Mutational analysis of a minibinder against a DUF433 protein

The target is a DUF433 domain-containing protein from Chloroflexota.

Target sequence: MGASTMLGMPAAVDVPLRTEDGVIRVGRSRVTLDAVIADFHGGASPEEIARHYSALHVSDVYLVIGYYLRNQADIDAYIDAQERLAADARRRYEADHPNDPLRERLIAALAEKRNPGG

Starting minibinder sequence: NEEEEFKELKKEVSKIFTKLAELLKGGDEDKIIEILLKNQDKIIRFFKLEEGSNNPKFIKYAIVRFASKLEKDEKIASSIIILLWTLVEEMN

This is the structural model for those sequences.
């Protein structure tokens, strides 16, 4: 937007985040806010993050990190909620499958697929 | 292109989810293993595209969201999630 806003005061910049089905994604990509913040916490620069996720523009990464640093409590709570959903799914499965022979059979079959042997 | 591939994979993976739910209700473990082995690469590719990431952690989150949206029986959805997580965990 806004290629014509070139003189006088620069336009205010929207944070390039959008929410789709309860998931916050960056720019026009499918890359999630969670993924960007995880790389940031791992010490990656915005340039390194944009190289890791080629669908991201580095300018969007800078904006997202700046926004995160000003809203850490809310965004950390959002990220923790994703982890809780995964933990809940595991807990429900384990309650119904105390000995998990199907999963064990699948693991064995996948290992055989990787190394069909000779 | 990637967008056309994503749309086709979404259709195919949605059908696989429906079949997995039916097989889980019927308890047909042999067929569950067969369909997962046959479609492992396709399923993994779809979730990499859906999440925009190759990171197994975020692929696993995408699996939770997708399964929970498509299957309202929490026990069946949880079974699908764990089986698909196993595909991700064992892909190396």
């Amino acid at each position: 937007m806004g290629a014509s806003t070139m003189l006088g005061m620069p336009a205010a910049v929207d944070v390039p985040l959008r929410t789709e089905d309860g998931v916050i994604r960056v720019g026009r990509s499918r890359v999630t806010l969670d993924a960007v913040i995880a790389d940031f916490h791992g010490g990656a620069s915005p340039e390194e993050i944009a190289r890791h996720y080629s669908a991201l523009h580095v300018s969007d990464v800078y904006l997202v990190i700046g926004y995160y640093l000003r809203n850490q409590a809310d965004i950390d709570a959002y990220i923790d909620a994703q982890e809780r959903l995964a933990a809940d799914a595991r807990r429900r499965y384990e309650a119904d499958h105390p000995n998990d022979p199907l999963r064990e059979r699948l693991i064995a079959a996948l290992a055989e697929k990787r190394n069909p042997g000779g | 292109n990637e967008e056309e591939e994503f749309k086709e994979l979404k259709k195919e993976v949605s059908k696989i989810f429906t079949k997995l739910a039916e097989l889980l209700k019927g308890g047909d473990e042999d067929k569950i293993i067969e369909i997962l082995l046959k479609n492992q690469d396709k399923i993994i590719r779809f979730f990499k595209l859906e999440e925009g990431s190759n990171n197994p952690k975020f692929i696993k989150y995408a699996i939770v969201r997708f399964a929970s949206k498509l299957e309202k029986d929490e026990k069946i959805a949880s079974s699908i999630i764990i089986l698909l997580w196993t595909l991700v965990e064992e892909m190396n």

All structures and outcomes described here are computed rather than measured, and real binding may differ.

Against the starting sequence, which is the initial reference, the design carrying F6N, E90Q and N92F loses on predicted affinity. In helix 1, N6 gives up the ring's contact with target R30. In helix 4, Q90 still lies against target I107 and L110 but has no salt bridge to R114, and terminal F92 finds no lasting partner. Binder E50 also loses its bridge to target R25, so the cost may be shared.

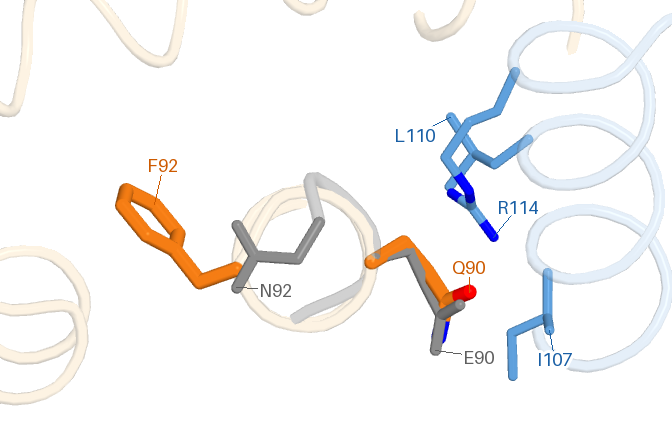
E90Q and N92F near target I107, L110 and R114, with old side chains in gray, new ones in orange and target residues in blue. These views use one predicted model apiece and draw its polar contacts as dashes; only those that persist from model to model count as bonds in the text.

It would seem that E50Q, K75P and E90D leave predicted affinity about where it was. Q50, in helix 2, forfeits salt bridges to target R25 and R30, while P75, in helix 4, only grazes target D96. D90 keeps the bridge to target R114, and a new one between binder E3 and target R30 may offset the losses. The reference is unchanged.

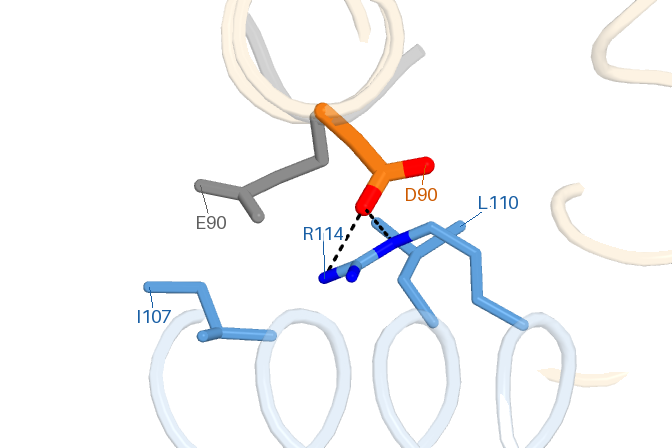
E90D with target I107, L110 and R114.

With S79T installed, the binder is expected to be about equivalent to the reference. Serine and threonine both rest against target Y93 from helix 4, so the extra methyl group apparently adds little, and the mutation is not kept.

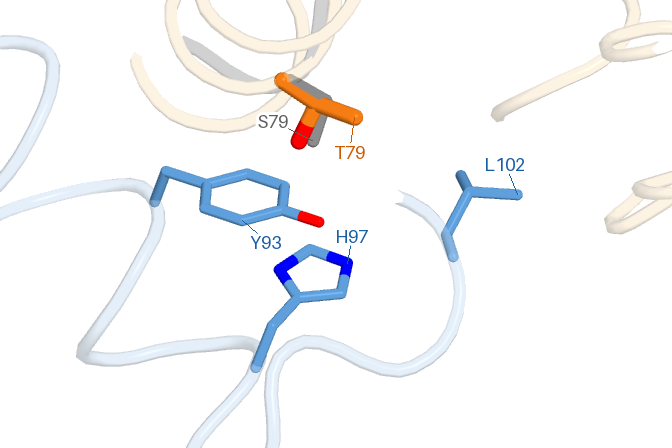
S79T with target Y93, H97 and L102.

Together, F6Y, E51V and W85F are predicted to make the design bind the target better. In helix 2, E51 only skims the target, whereas V51 settles against target T32, suggesting that a compact nonpolar group suits this spot. Y6 preserves the contact with target R30, and F85, in helix 4, meets target A86 and R90 more lightly than tryptophan does. Binder S53 gains a hydrogen bond to target Y53, and binder E3 a salt bridge to target R30. No single mutation can take the credit, and all three enter the new reference.

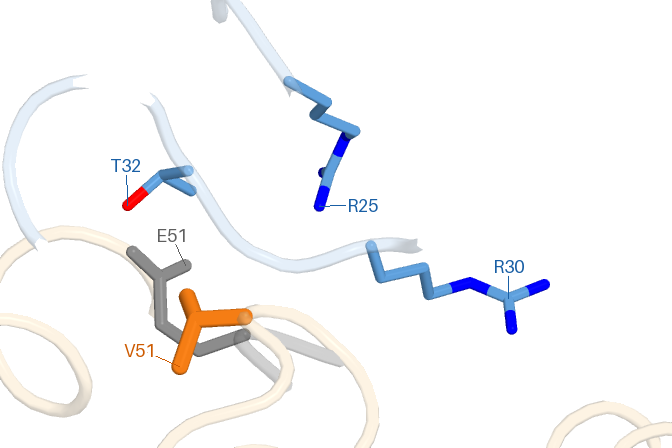
E51V with target R25, R30 and T32.

Against this reference, the design with L37H, R65I and F85H loses on computed affinity and is set aside. H37, in helix 2, stays beside target A109 and L110 but lacks the backbone hydrogen bond to K113, which also loses its bond to binder Q40. I65, in helix 3, still meets target V23 but cannot reproduce arginine's hydrogen bond to target Q82. H85 remains marginal. The missing polar contacts are a plausible cause.

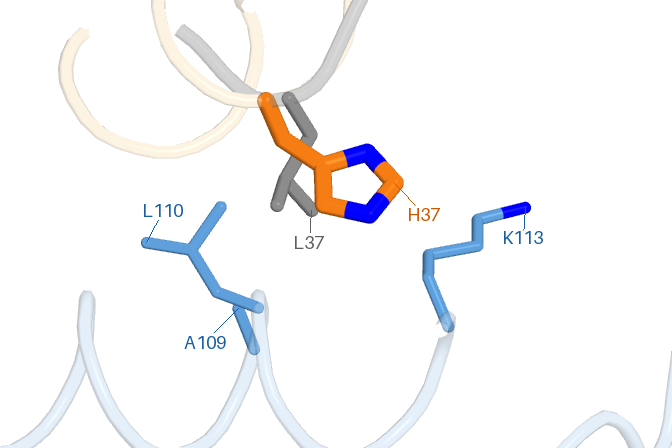
L37H with target A109, L110 and K113.

The combination of L24W, R65I and E89Y appears to leave modelled affinity far lower, and it is discarded. None of the new side chains holds a stable contact. Position 24, in helix 1, is peripheral to begin with, but R65 engages target V23 and Q82, and E89, in helix 4, pairs with target R90 and R103. Removing an acid from between two arginines is probably costly, although its share cannot be separated.

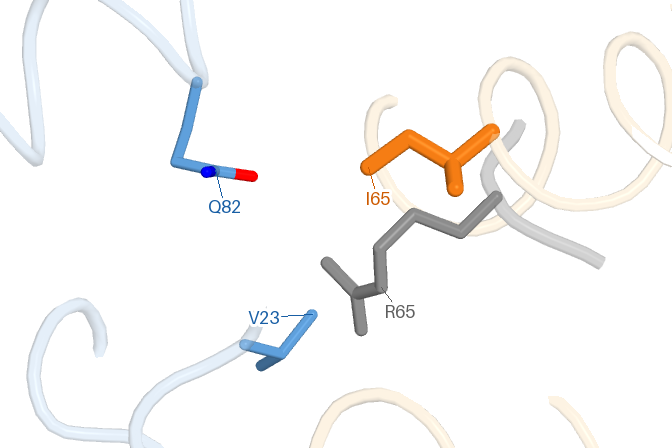
R65I with target V23 and Q82.

With Y61L, I81V and I82V installed, the binder is predicted to be roughly the equal of the reference, which stays. L61, in helix 3, retains target Q82 but no longer reaches E83 or A86. In helix 4, V81 draws back from target A89, and V82 keeps target Y93 while losing R90. New contacts from binder K57 to target E83 and from binder F85 to target A86 may compensate for the smaller side chains.

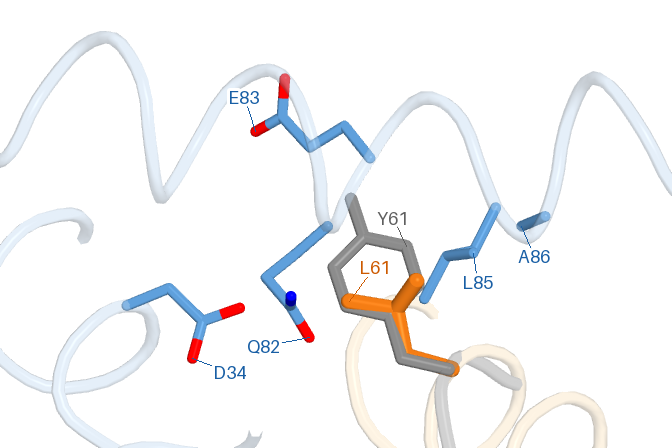
Y61L with target Q82, E83 and A86.

The mutations I32T, V51L and F58Y are expected to make the design bind far worse, and none is retained. T32, in binder helix 2, loses isoleucine's contact with target L102, as might be expected of a smaller, polar residue facing a leucine. L51 still meets target T32, and Y58, in helix 3, still covers target D34, A35 and A38. Their added bulk may fit poorly, but the contacts alone do not explain so large a drop.

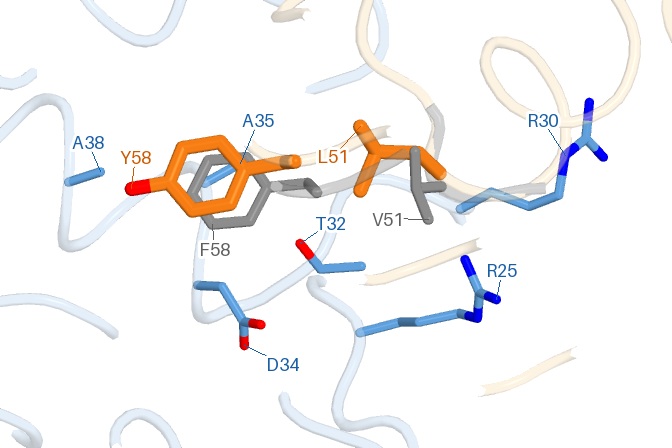
F58Y and V51L with target T32, D34, A35 and A38.

Against the reference, the F58I design wins on predicted affinity. Isoleucine keeps the contacts with target D34 and A35 and gives up A38. Meanwhile, binder V51 forms a backbone-to-backbone hydrogen bond with target T32, binder Y61 bonds to target E83, and binder R65 no longer sits close to the like charge of target R25. A smaller side chain may let the surrounding surfaces seat more closely. The gain belongs to this mutation alone, and the design becomes the reference.

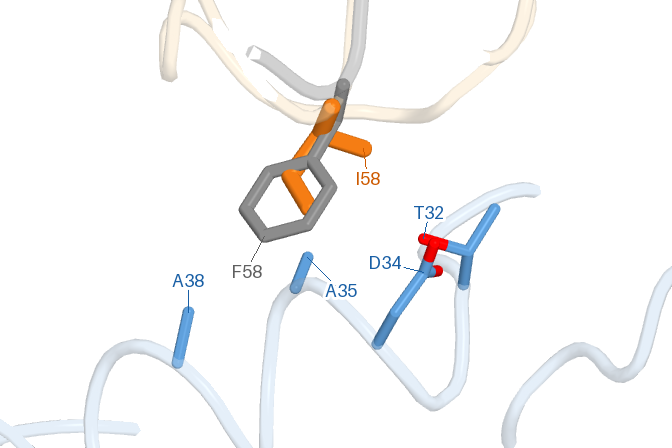
F58I with target T32, D34, A35 and A38.

It would seem that E22K, I76T and I82V leave computed affinity essentially unchanged. Positions 22 and 76, in helices 1 and 4, have no persistent target partner before or after mutation. V82 loses target A89 but holds R90 and Y93, again suggesting that a shorter branched residue is tolerated here. The reference stands.

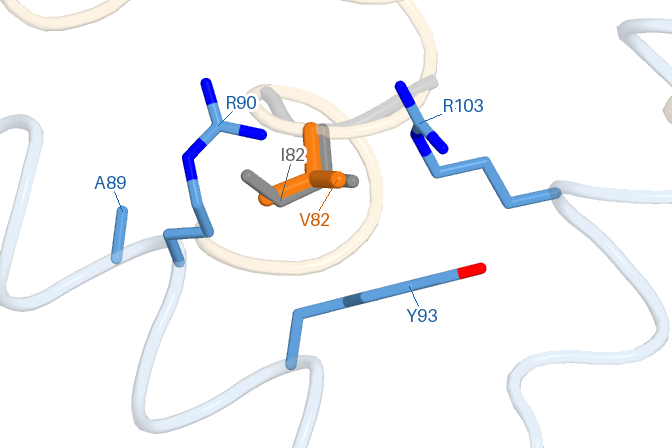
I82V with target A89, R90 and Y93.

With E50L, S78D and E90L installed, the binder is modelled as about equivalent, and the reference stays. The leucines remove salt bridges to target R25 and R114 respectively, although L90 still lies along target I107 and L110. In helix 4, D78 gains a bridge to target R92. Binder E2 also pairs with target R30, and binder Y6 bonds to target D21 and R25, while binder K69 loses its bridge to D21. These gains and losses may cancel.

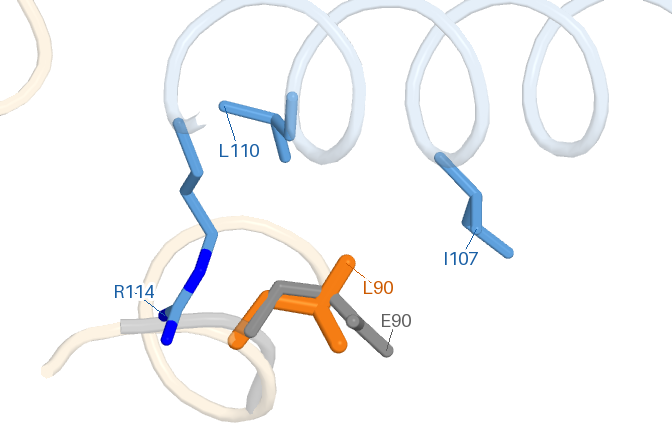
E90L with target I107, L110 and R114.

In the prediction, E2R, S53T and Y61F make the design bind much as the reference does. R2, in helix 1, loses only a glancing contact with target R30. In the loop after helix 2, T53 preserves the hydrogen bond to target Y53 and also reaches target A35. F61 stays against target Q82 and E83 without the hydrogen bond to E83, so the hydroxyl appears dispensable in this combination. None is carried forward.

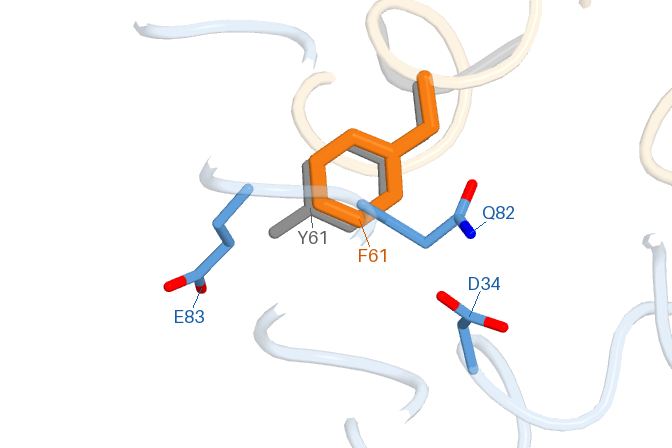
Y61F with target D34, Q82 and E83.

Against the reference, the design with V51L, V64T and E74Y loses heavily on predicted affinity and is dropped. L51 touches target T32 but lacks the backbone-to-backbone hydrogen bond. T64, in helix 3, brings a hydroxyl to the nonpolar target residues L85 and A86, and Y74, in helix 4, gives up a salt bridge to target R92. Any of these could contribute. V51L now features in two large losses, which casts suspicion on it without isolating it.

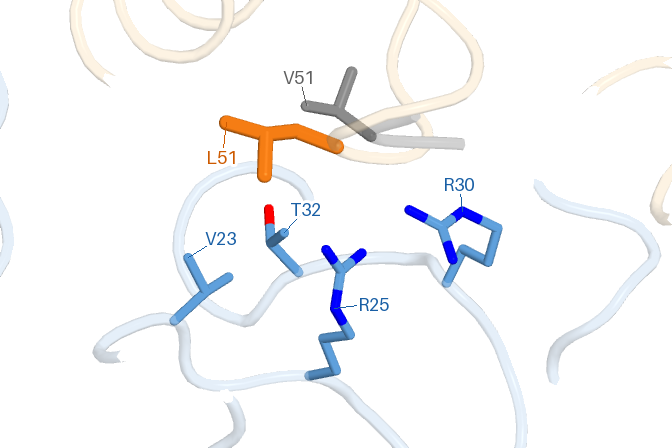
V51L with target V23, R25, R30 and T32.

On its own, L83W appears to leave modelled affinity lower. From helix 4, leucine contacts both target L102 and L106, whereas tryptophan holds only L102, and binder Q40 loses its hydrogen bond to target K113. The indole is probably too large to fit neatly against this target helix, and the reference keeps L83.

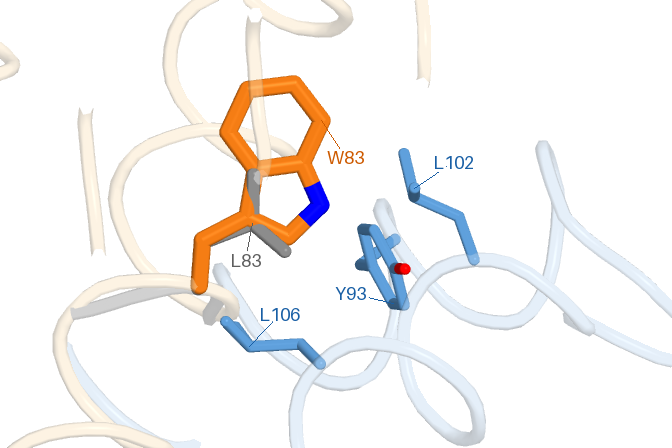
L83W with target Y93, L102 and L106.

With N55E, R65V and L87M installed, the binder is expected to be inferior to the reference, which stays. Loop residue E55 gains a hydrogen bond to target H52. However, V65 loses the bond to target Q82, M87 in helix 4 only brushes target L106 and L110 where leucine sits firmly, and binder V51 loses its backbone bond to target T32. These losses seem to outweigh the new contact.

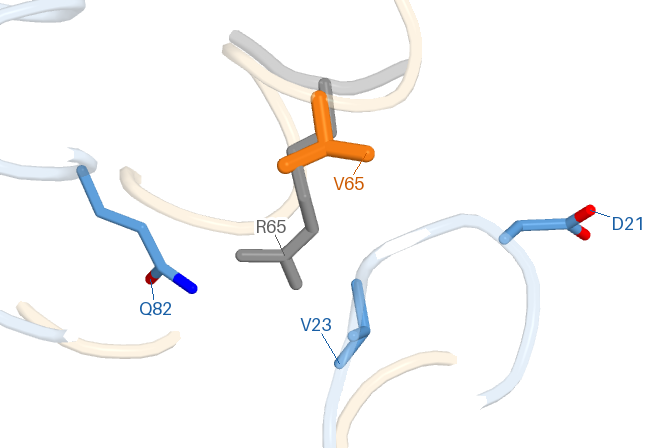
R65V with target D21, V23 and Q82.

Introduced into the current reference, S79T is predicted to make no appreciable difference to binding. Threonine again takes serine's place against target Y93, and binder I32 slips away from target L102 without evident cost. Serine is retained.

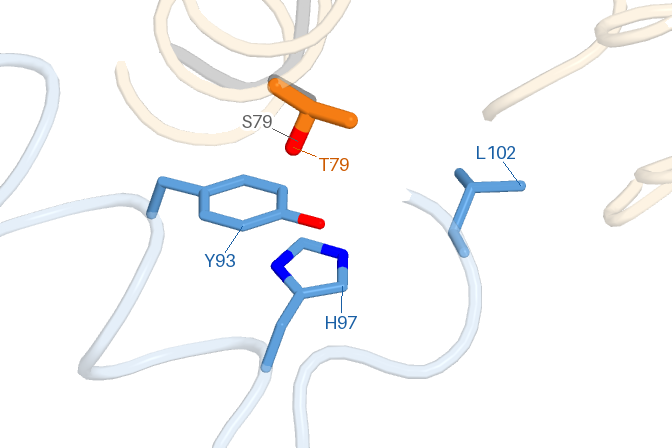
S79T beside target Y93, H97 and L102.

Against the reference, the L37V design roughly ties on computed affinity and is not adopted. Valine preserves the contacts with target A109 and L110 and, unlike histidine earlier, the backbone hydrogen bond to target K113. A smaller aliphatic residue therefore seems sufficient.

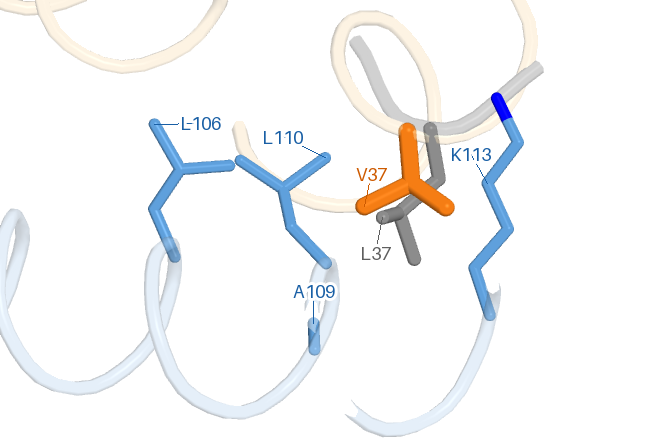
L37V with target A109, L110 and K113.

It would seem that E29D, V64A and S78D leave predicted affinity higher, and this design becomes the reference. D29, in helix 2, stays against target L102 but loses the salt bridge to target R105. A64 keeps valine's contacts with target L85 and A86 using less bulk. D78 exchanges contact with target Y93 for a salt bridge to target R92, which binder E74 also engages. That bridge may help, but it also appears in an earlier tie, where other bridges are lost, so the gain cannot be assigned to S78D alone.

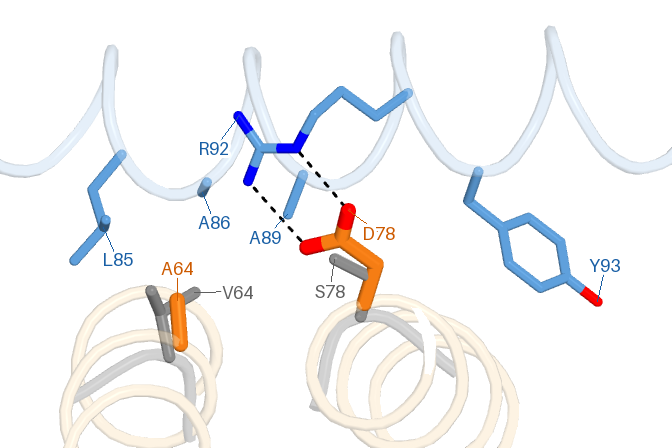
S78D and V64A with target L85, A86, A89 and R92.

This design is the best overall. It carries F6Y, E29D, E51V, F58I, V64A, S78D and W85F, and is predicted to bind far better than the starting minibinder.

Final sequence: NEEEEYKELKKEVSKIFTKLAELLKGGDDDKIIEILLKNQDKIIRFFKLEVGSNNPKIIKYAIARFASKLEKDEKIADSIIILLFTLVEEMN

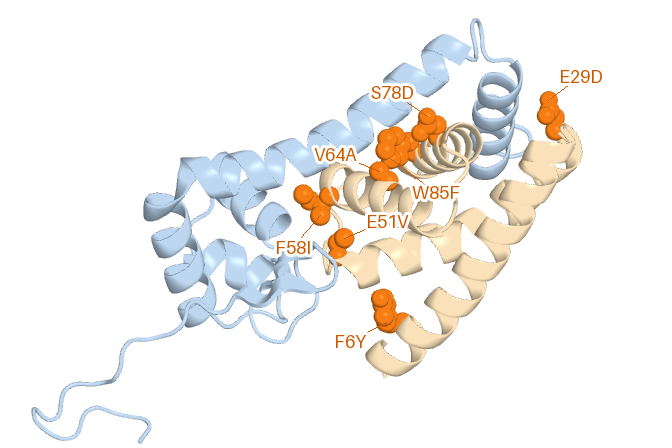
The final complex, with the target in pale blue, the binder in pale orange and side chains that differ from the start as orange spheres.

Taken together, the predictions favor compact nonpolar side chains along the target's helices, with acidic residues facing its arginines. Binder I32, I33, L36, L37, L83 and L87 cover the target stretch from L102 to L110, while binder I81 and I82 meet target A89, R90 and Y93. Binder D30 pairs with target R105, binder E74 and D78 with target R92, and binder E89 with target R90 and R103. The acids at binder positions 50 and 90 appear replaceable when other salt bridges form.

Elsewhere on the binder, the predictions most clearly favor isoleucine over phenylalanine at 58. Less direct evidence, from combined mutations, supports an aromatic residue at 6, valine at 51, a small nonpolar residue at 64, and arginine at 65, whose replacements all occur in designs with lower predicted affinity. Conservative changes at 37, 53, 61, 79, 81 and 82 seem tolerated. The predictions argue directly against tryptophan at 83 and, more tentatively, against extra bulk at 51 or 58, polar residues at 32, 37 or 64, and removal of the acids at 74 or 89.